Side-chain swaps in a minibinder against FMN-dependent NADPH-azoreductase

The target, FMN-dependent NADPH-azoreductase: MDALDILIIPGSARAGSLNRRLAAFAARSASDAGLRVRELDLRALKLPLYDGDLEASSGVPEGAHELAQAIRESDGLLFVTPEYNGFPTPLVVNAFDWLSRIAATPSRPAGLAVTANKPVGLLSASPGPGGALRSMNFMRQYLQMAFAMLVVPQQFALARAHEAFDEAGGLQDAKAARSVQTVLASLAALAQALKTAAR

The starting binder, 84 residues long: SDDEERAYGNMLDDEFFAPLKQVLSFVPDEEFELFKEAYRAVYFYDVGDGSKEDEDAFNYYMSEETLSKFSPLMKQFLKDFAGL

This is the structural model for those sequences.
């Protein structure tokens, strides 16, 4: 069987962020489990803040098409998100706002056709005791309702994340490591089932 | 608690199983209902507090007898989800 392709999307672009550290751990865990992983840096897409007047004058920026292509090529997505005031980051919301504006052409699907039925897993991290759980819950609703994605029920919020990693980037708490592995396993099982059913 | 379990069960039905059934519409309704029960048994075994009830449910639904009631696709899905 061909390995599944999982696209990992950290919700924060800041270097050294707790969510980028968790994303790196999740990427290693996924690779160890036989998944093919790629990370997408949303900042590198260079998307302006969504603006309908900008769309009307200049069209959908190329970074949105790059995002759509990366999602299209994946068998599933893993978001690793902090929270900004209990909500998903502006970086993530802006990227998906632009994605939703991609219209179908004869050679290219609409952005929402790319996201429909795509398997998704969610992880979050914060230094607080909630581990950005609120942001993750809003993200679930956003992706499901606006983008028709299939978000697996398993999720994990890494609390007190500033204390959670060892020097090698592993999670010190074995239960936390198992929780990440459970989300990945659920994501992989769903992705495989849908890939098989599409044959 | 009973209220939390009911709320979670409603979330699974509305936000996961219903959309999944639309994608897997070729799976017979009776098989999909059994799948939902097996999926819940795996989930609660994995995230639960280790109760005998959760373990017994997991063992029942992951038994060869119960798994044999599924089509090959759905059986493999459950085994992959359960890590078997």
């Amino acid at each position: 069987m061909d390995a599944l392709d999982i696209l990992i999307i950290p919700g924060s672009a800041r270097a050294g962020s707790l969510n980028r550290r968790l994303a790196a751990f999740a990427a290693r865990s996924a690779s160890d489990a036989g998944l093919r992983v790629r990370e997408l840096d949303l900042r590198a897409l260079k998307l302006p803040l969504y603006d309908g007047d900008l769309e009307a004058s200049s069209g959908v920026p190329e970074g949105a098409h790059e995002l759509a292509q990366a999602i299209r090529e994946s068998d599933g997505l893993l978001f690793v998100t902090p929270e900004y005031n209990g909500f998903p980051t502006p970086l993530v919301v802006n990227a998906f706002d632009w994605l939703s504006r991609i219209a179908a052409t004869p050679s290219r699907p609409a952005g929402l056709a790319v996201t429909a039925n795509k398997p998704v897993g969610l992880l979050s991290a914060s230094p607080g005791p909630g581990g950005a759980l609120r942001s993750m819950n809003f993200m679930r609703q956003y992706l499901q309702m606006a983008f028709a994605m299939l978000v697996v029920p398993q999720q994990f919020a890494l609390a007190r994340a500033h204390e959670a990693f060892d020097e090698a980037g592993g999670l010190q708490d074995a239960k936390a490591a198992r929780s990440v592995q459970t989300v990945l396993a659920s994501l992989a099982a769903l992705a495989q089932a849908l890939k098989t059913a599409a044959r | 608690s009973d209220d939390e379990e009911r709320a979670y069960g409603n979330m699974l039905d509305d936000e996961f199983f219903a959309p999944l059934k639309q994608v897997l519409s070729f799976v017979p309704d009776e098989e999909f209902e059994l799948f939902k029960e097996a999926y819940r048994a795996v989930y609660f075994y994995d995230v639960g507090d280790g109760s005998k009830e959760d373990e017994d449910a997991f063992n029942y639904y992951m038994s060869e007898e119960t798994l044999s009631k599924f089509s090959p696709l759905m059986k493999q899905f459950l085994k992959d989800f359960a890590g078997l």

The site on the target combines a largely nonpolar loop, Ala148 to Gln155, with a helical face rich in alanine and leucine, Thr182 to Ala197. The target's Asn117, Asn137, Arg140 and Gln144 add polar groups. The binder meets this surface mainly through helices 1, 2 and 5.

All structures and binding outcomes here are computational estimates, and none has been measured. Each design makes one swap in the running best, initially the starting binder, and only swaps that improve the prediction are carried forward.

Binder Phe81, in helix 5, rests against the target's Gln154 and Ser186. What follows from changing phenylalanine 81 to leucine?

Prediction: The design ranks better and becomes the running best. Leu81 touches target Ser186 and Ala189, while binder Phe16 gains contact with target Leu190, and binder Tyr43 with target Pro153. The smaller side chain may let its neighbours settle closer.

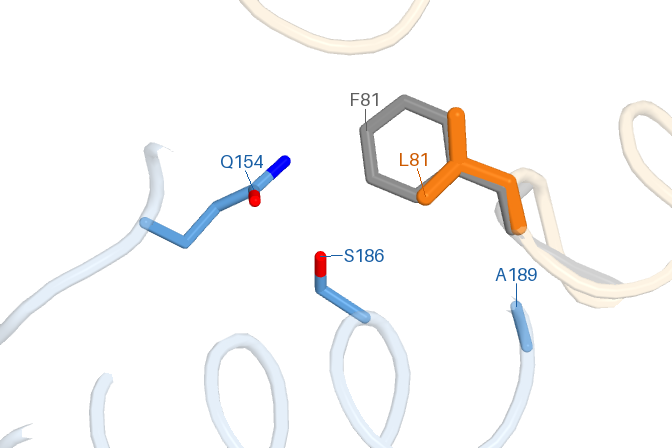
Phenylalanine 81 (gray) to leucine (orange), with target Gln154, Ser186 and Ala189 in blue. These views use one predicted model apiece and draw its polar contacts as dashes; the text goes by what most predictions agree on, which may be fewer bonds.

In helix 1, binder Glu15 only grazes target Arg140 and Gln144. How does glutamate 15 to aspartate fare?

Prediction: Predicted binding is far weaker, and the binder cannot be placed reliably. Aspartate keeps the charge but is shorter and less suited to helices, which may matter; the faint contacts alone do not explain the loss.

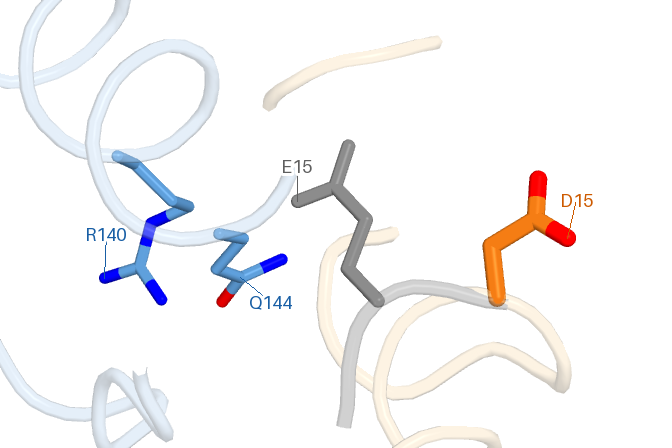
Glutamate 15 to aspartate, beside target Arg140 and Gln144.

Binder Tyr43, in helix 2, lies against target Pro153 and Gln154. What is the effect of tyrosine 43 to glutamine?

Prediction: This design comes out far behind in the prediction, with no dependable bound arrangement. Aromatic rings stack well on proline, and glutamine probably cannot replace that broad surface.

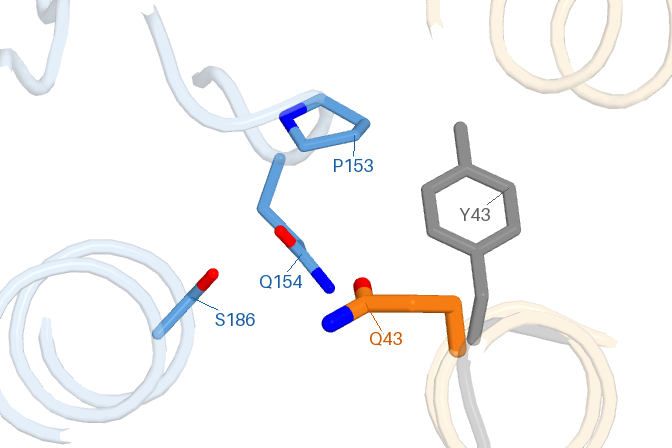
Tyrosine 43 to glutamine, overlaid on the earlier pose, with target Pro153, Gln154 and Ser186.

Binder Val23, in helix 1, contacts target Asn117. What does valine 23 to asparagine do?

Prediction: It ranks far worse, and the binder's position becomes uncertain. Although two asparagines could hydrogen-bond, target Leu150 and Leu194 are nearby, so this spot likely prefers a nonpolar group.

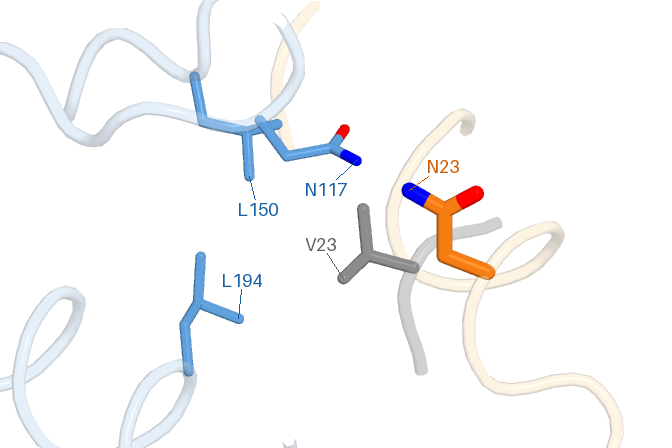
Valine 23 to asparagine, overlaid on the earlier pose, with target Asn117, Leu150 and Leu194.

Binder Leu20, in helix 1, brushes target Leu150, Leu190 and Leu194. Where does leucine 20 to proline rank?

Prediction: It is predicted to bind far more weakly. No trustworthy complex emerges. Proline lacks the backbone hydrogen that a helix needs, so it may distort helix 1 while also removing nonpolar bulk.

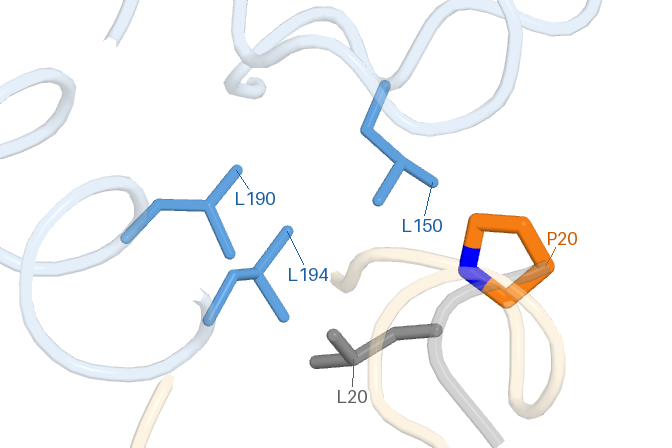
Leucine 20 to proline, overlaid on the earlier pose, with target Leu150, Leu190 and Leu194.

Binder Pro19, also in helix 1, makes marginal contact with target Leu150. What comes of proline 19 to glutamate?

Prediction: The predicted effect is strongly negative, leaving the binding mode unresolved. A negative charge may be costly beside a nonpolar loop and its backbone carbonyls.

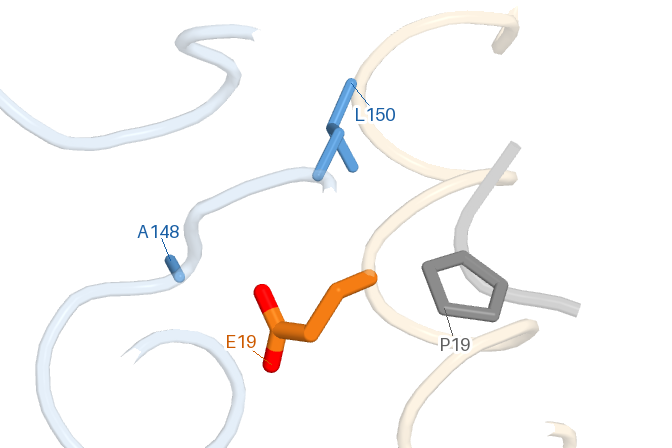
Proline 19 to glutamate, near target Ala148 and Leu150.

Binder Leu73, in helix 5, leans on target Thr196 and Ala197. How does leucine 73 to lysine compare?

Prediction: The design ranks far worse and has no convincing placement. These small target side chains probably suit a nonpolar partner, whereas lysine's charge needs water or a countercharge.

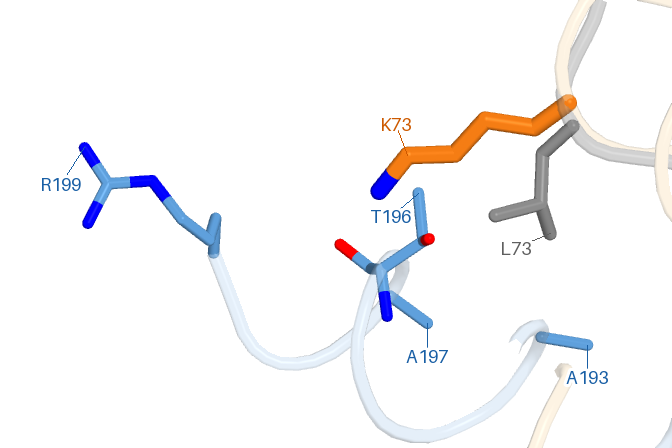
Leucine 73 to lysine, overlaid on the earlier pose, with target Ala193, Thr196, Ala197 and Arg199.

Binder Tyr39, in helix 2, touches target Pro153 and hydrogen-bonds to target Gln154. What happens with tyrosine 39 to glutamine?

Prediction: Predicted binding is about the same, so tyrosine stays. Gln39 only skims those two residues, and binder Phe16 trades target Leu190 for Val151. The ring and its hydrogen bond appear dispensable.

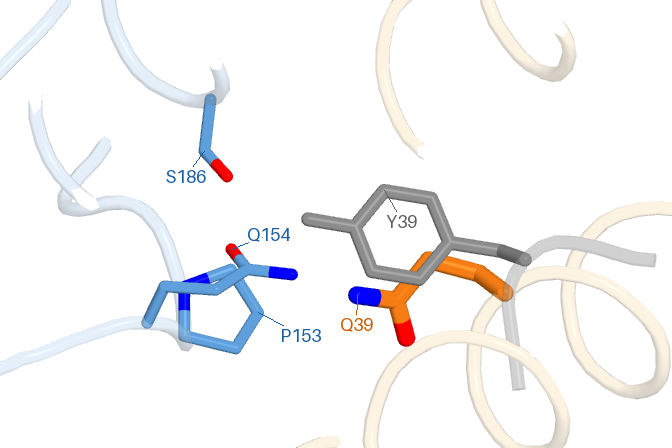
Tyrosine 39 to glutamine, with target Pro153, Gln154 and Ser186.

Binder Pro19 still just reaches target Leu150. What comes of proline 19 to glutamine?

Prediction: This design is predicted to bind far more tightly and becomes the running best. Gln19 lies against target Leu150 and hydrogen-bonds to target Asn117 and the backbone of Ala148 and Met149. Binder Leu12 moves from target Pro153 to Arg140, while binder Asp13 and Phe16 gain target Pro153 and Leu150, respectively. Unlike glutamate, glutamine is neutral and can donate hydrogen bonds, which plausibly explains why two similar shapes fare so differently.

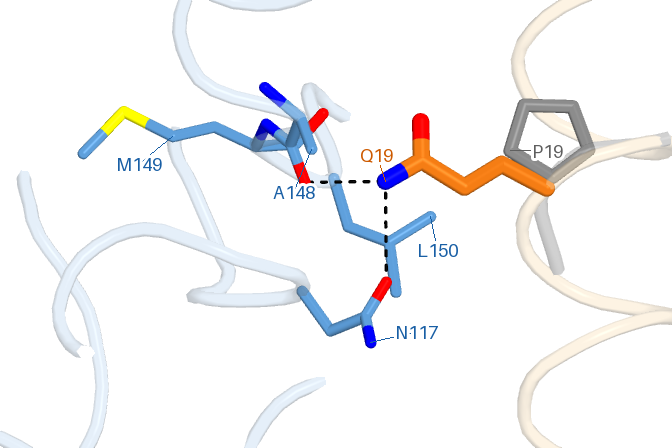
Proline 19 to glutamine, with target Asn117, Ala148, Met149 and Leu150.

Binder Leu24, in a loop, meets target Leu194. What does leucine 24 to tyrosine do?

Prediction: It falls far behind in the prediction, with no well-defined complex. The longer, rigid ring and its hydroxyl may not fit where leucine does.

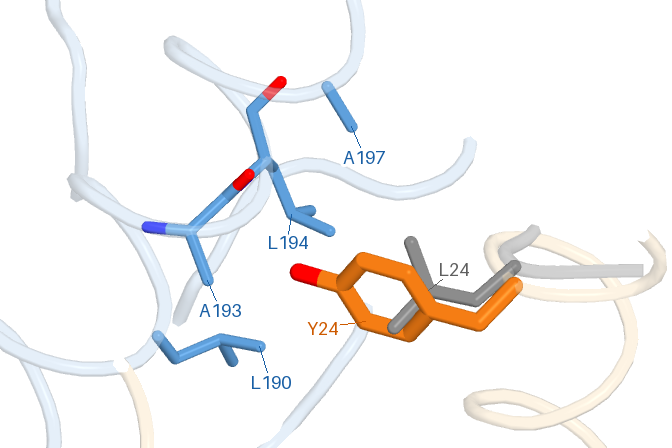
Leucine 24 to tyrosine, overlaid on the earlier pose, with target Leu190, Ala193, Leu194 and Ala197.

Binder Leu12, in helix 1, now rests on target Arg140. How does leucine 12 to tryptophan fare?

Prediction: The ranking is essentially unchanged, and leucine stays. Trp12 spreads over target Asn137, Arg140 and Gln141, but covering more of this polar patch seems to add little.

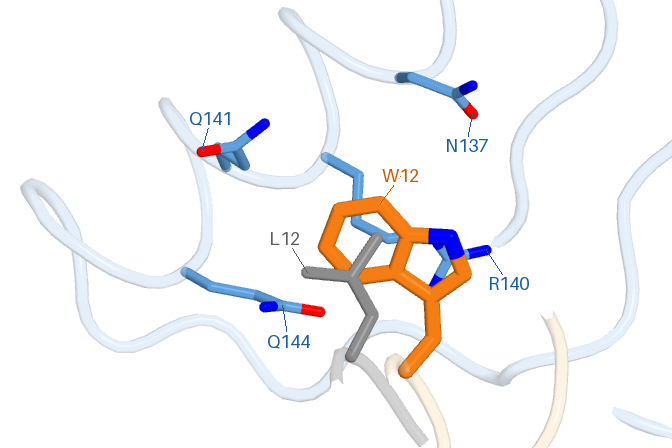
Leucine 12 to tryptophan, with target Asn137, Arg140, Gln141 and Gln144.

Binder Glu30, in helix 2, has no consistent contact with the target. What is the effect of glutamate 30 to lysine?

Prediction: The predicted effect is about neutral. Lys30 also finds no lasting partner, so the reversed charge is probably too distant to matter.

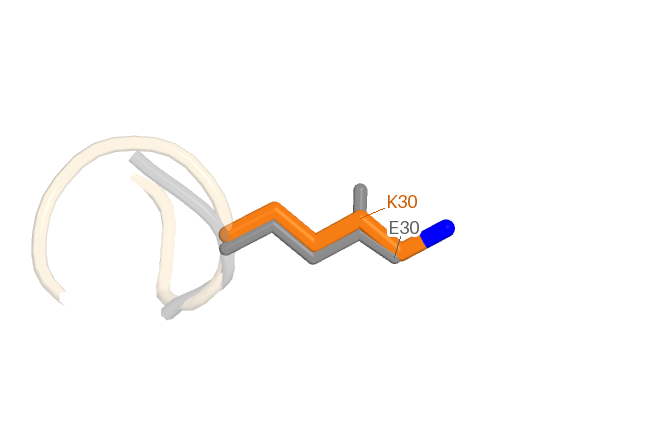
Glutamate 30 to lysine, with no target residue close enough to draw.

With binder Leu12 still against target Arg140, what follows from leucine 12 to glycine?

Prediction: The design comes out roughly level with the running best. Gly12 holds no regular contact with the target, suggesting that leucine contributes little here.

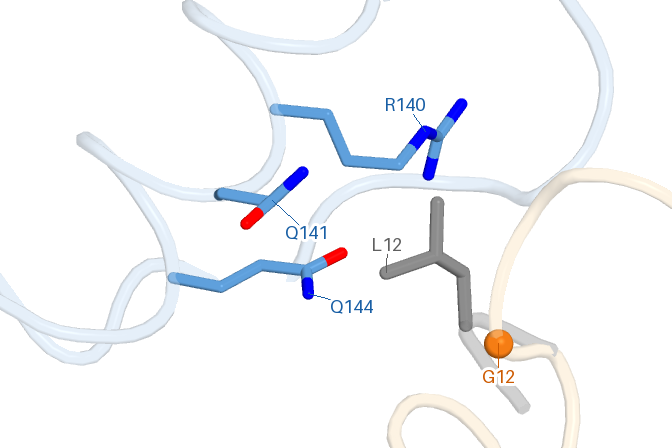
Leucine 12 to glycine, with target Arg140, Gln141 and Gln144.

Binder Thr66, in helix 4, makes no sustained contact with the target. Where does threonine 66 to glutamine rank?

Prediction: It ranks about the same. Gln66 does not engage the target either, presumably because it lies outside the interface.

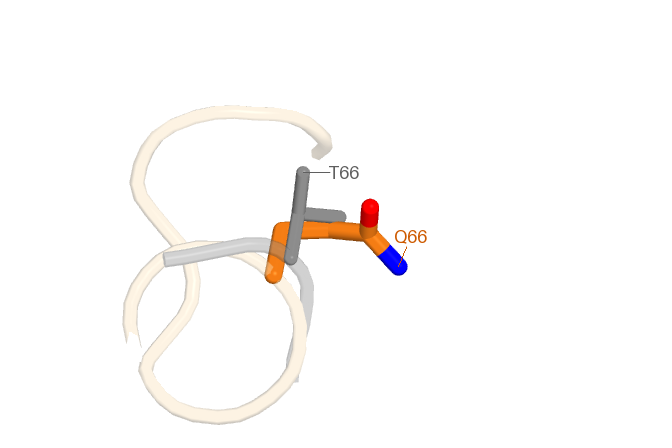
Threonine 66 to glutamine, with no target residue near enough to show.

Binder Gln19 touches target Leu150 and hydrogen-bonds to target Asn117 and the backbone of Ala148 and Met149. What happens with glutamine 19 to phenylalanine?

Prediction: Predicted binding is much weaker. Phe19 contacts target Gln144 and Leu150, but the hydrogen bonds vanish, and binder Phe16 loses target Leu150 and Val151. Nonpolar bulk apparently cannot stand in for the amide.

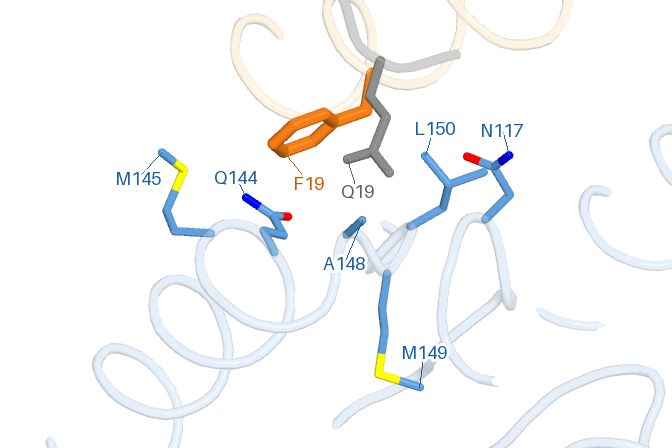
Glutamine 19 to phenylalanine, with target Asn117, Gln144, Ala148, Met149 and Leu150.

Binder Asp13, in helix 1, sits against target Pro153. How does aspartate 13 to methionine compare?

Prediction: The design comes out ahead in the prediction and becomes the running best. Met13 keeps that contact, binder Leu12 regains target Pro153, and binder Val23 adds target Leu150. Meanwhile, binder Phe16 loses target Leu150, and binder Gln19 loses its bonds to target Asn117 and Ala148. Placing a nonpolar chain instead of a charge against the proline ring likely outweighs those losses.

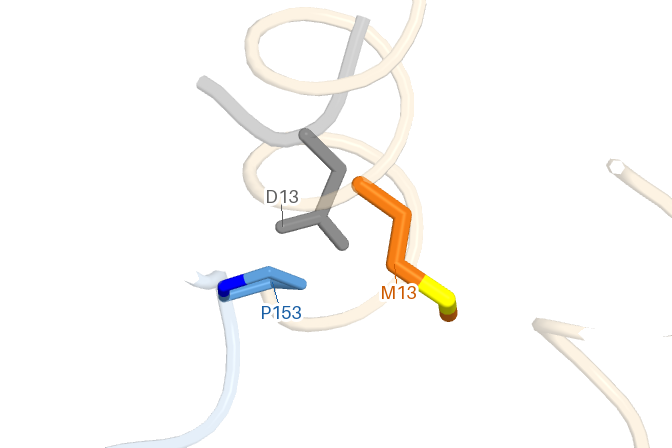
Aspartate 13 to methionine, beside target Pro153.

Binder Leu12 now touches both Arg140 and Pro153 of the target. What does leucine 12 to histidine do?

Prediction: Predicted binding hardly changes. His12 keeps both contacts, though a hydrogen bond from binder Tyr8 to target Asn137 disappears. As with tryptophan and glycine, the position seems tolerant.

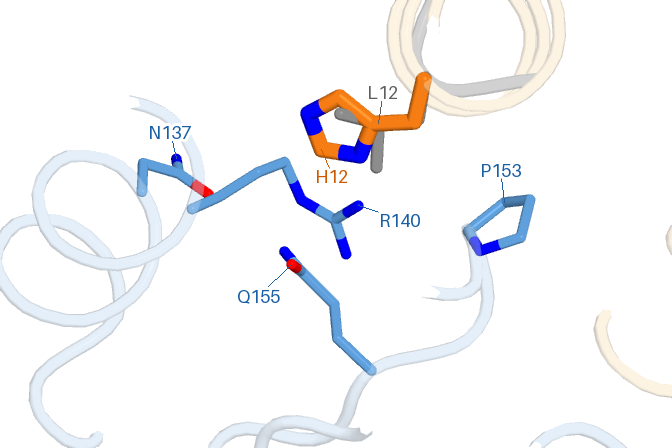
Leucine 12 to histidine, with target Asn137, Arg140, Pro153 and Gln155.

Binder Phe26, in a loop, lies on target Ala197. What comes of phenylalanine 26 to tryptophan?

Prediction: The two designs rank about equally, so phenylalanine stays. Trp26 has no persistent target contact, while binder Leu73 shifts from target Ala193 to Ala197, perhaps compensating.

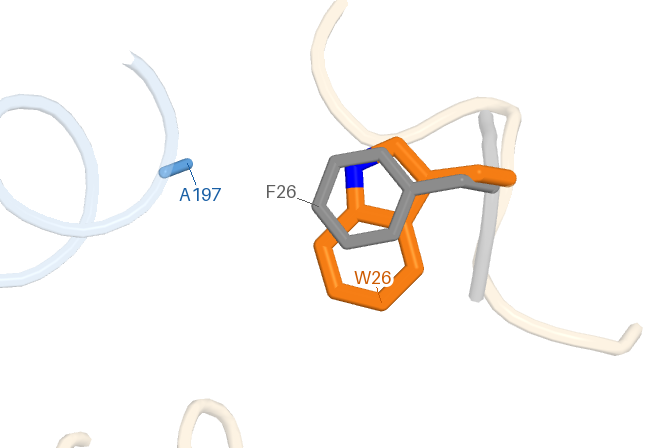
Phenylalanine 26 to tryptophan, near target Ala197.

The best design overall carries phenylalanine 81 to leucine, proline 19 to glutamine and aspartate 13 to methionine. It is predicted to bind far more tightly than the start, with a confidently modelled interface.

Its sequence: SDDEERAYGNMLMDEFFAQLKQVLSFVPDEEFELFKEAYRAVYFYDVGDGSKEDEDAFNYYMSEETLSKFSPLMKQFLKDLAGL

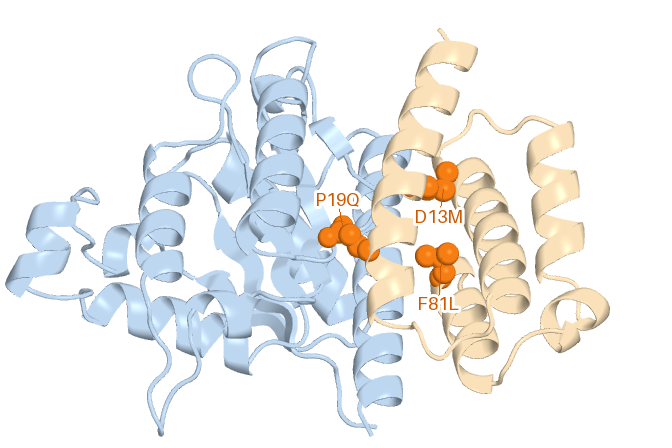
The final complex, with the target pale blue, the binder pale orange and the side chains that differ from the start as orange spheres.

Along the target loop, the predictions favor a neutral hydrogen-bonding side chain at binder position 19, where glutamine retains its bond to the backbone of target Met149. Around target Pro153 they favor nonpolar and aromatic surfaces, supplied by binder Met13 and Tyr43. Toward the target helix they favor leucines at binder positions 20, 24, 73 and 81, with binder Val23 beside target Asn117 and Leu150. Binder Phe16 and Phe77 also cover nonpolar target surface, but no swap tests them.

The binder swaps to avoid, by these predictions, are glutamate or phenylalanine at 19, asparagine at 23, glutamine at 43, lysine at 73 and tyrosine at 24. Proline at 20 and aspartate at 15 are also disfavored, although the original residues hardly meet the target. Binder positions 12, 26, 30, 39 and 66 tolerate the swaps tried, with no clear predicted gain.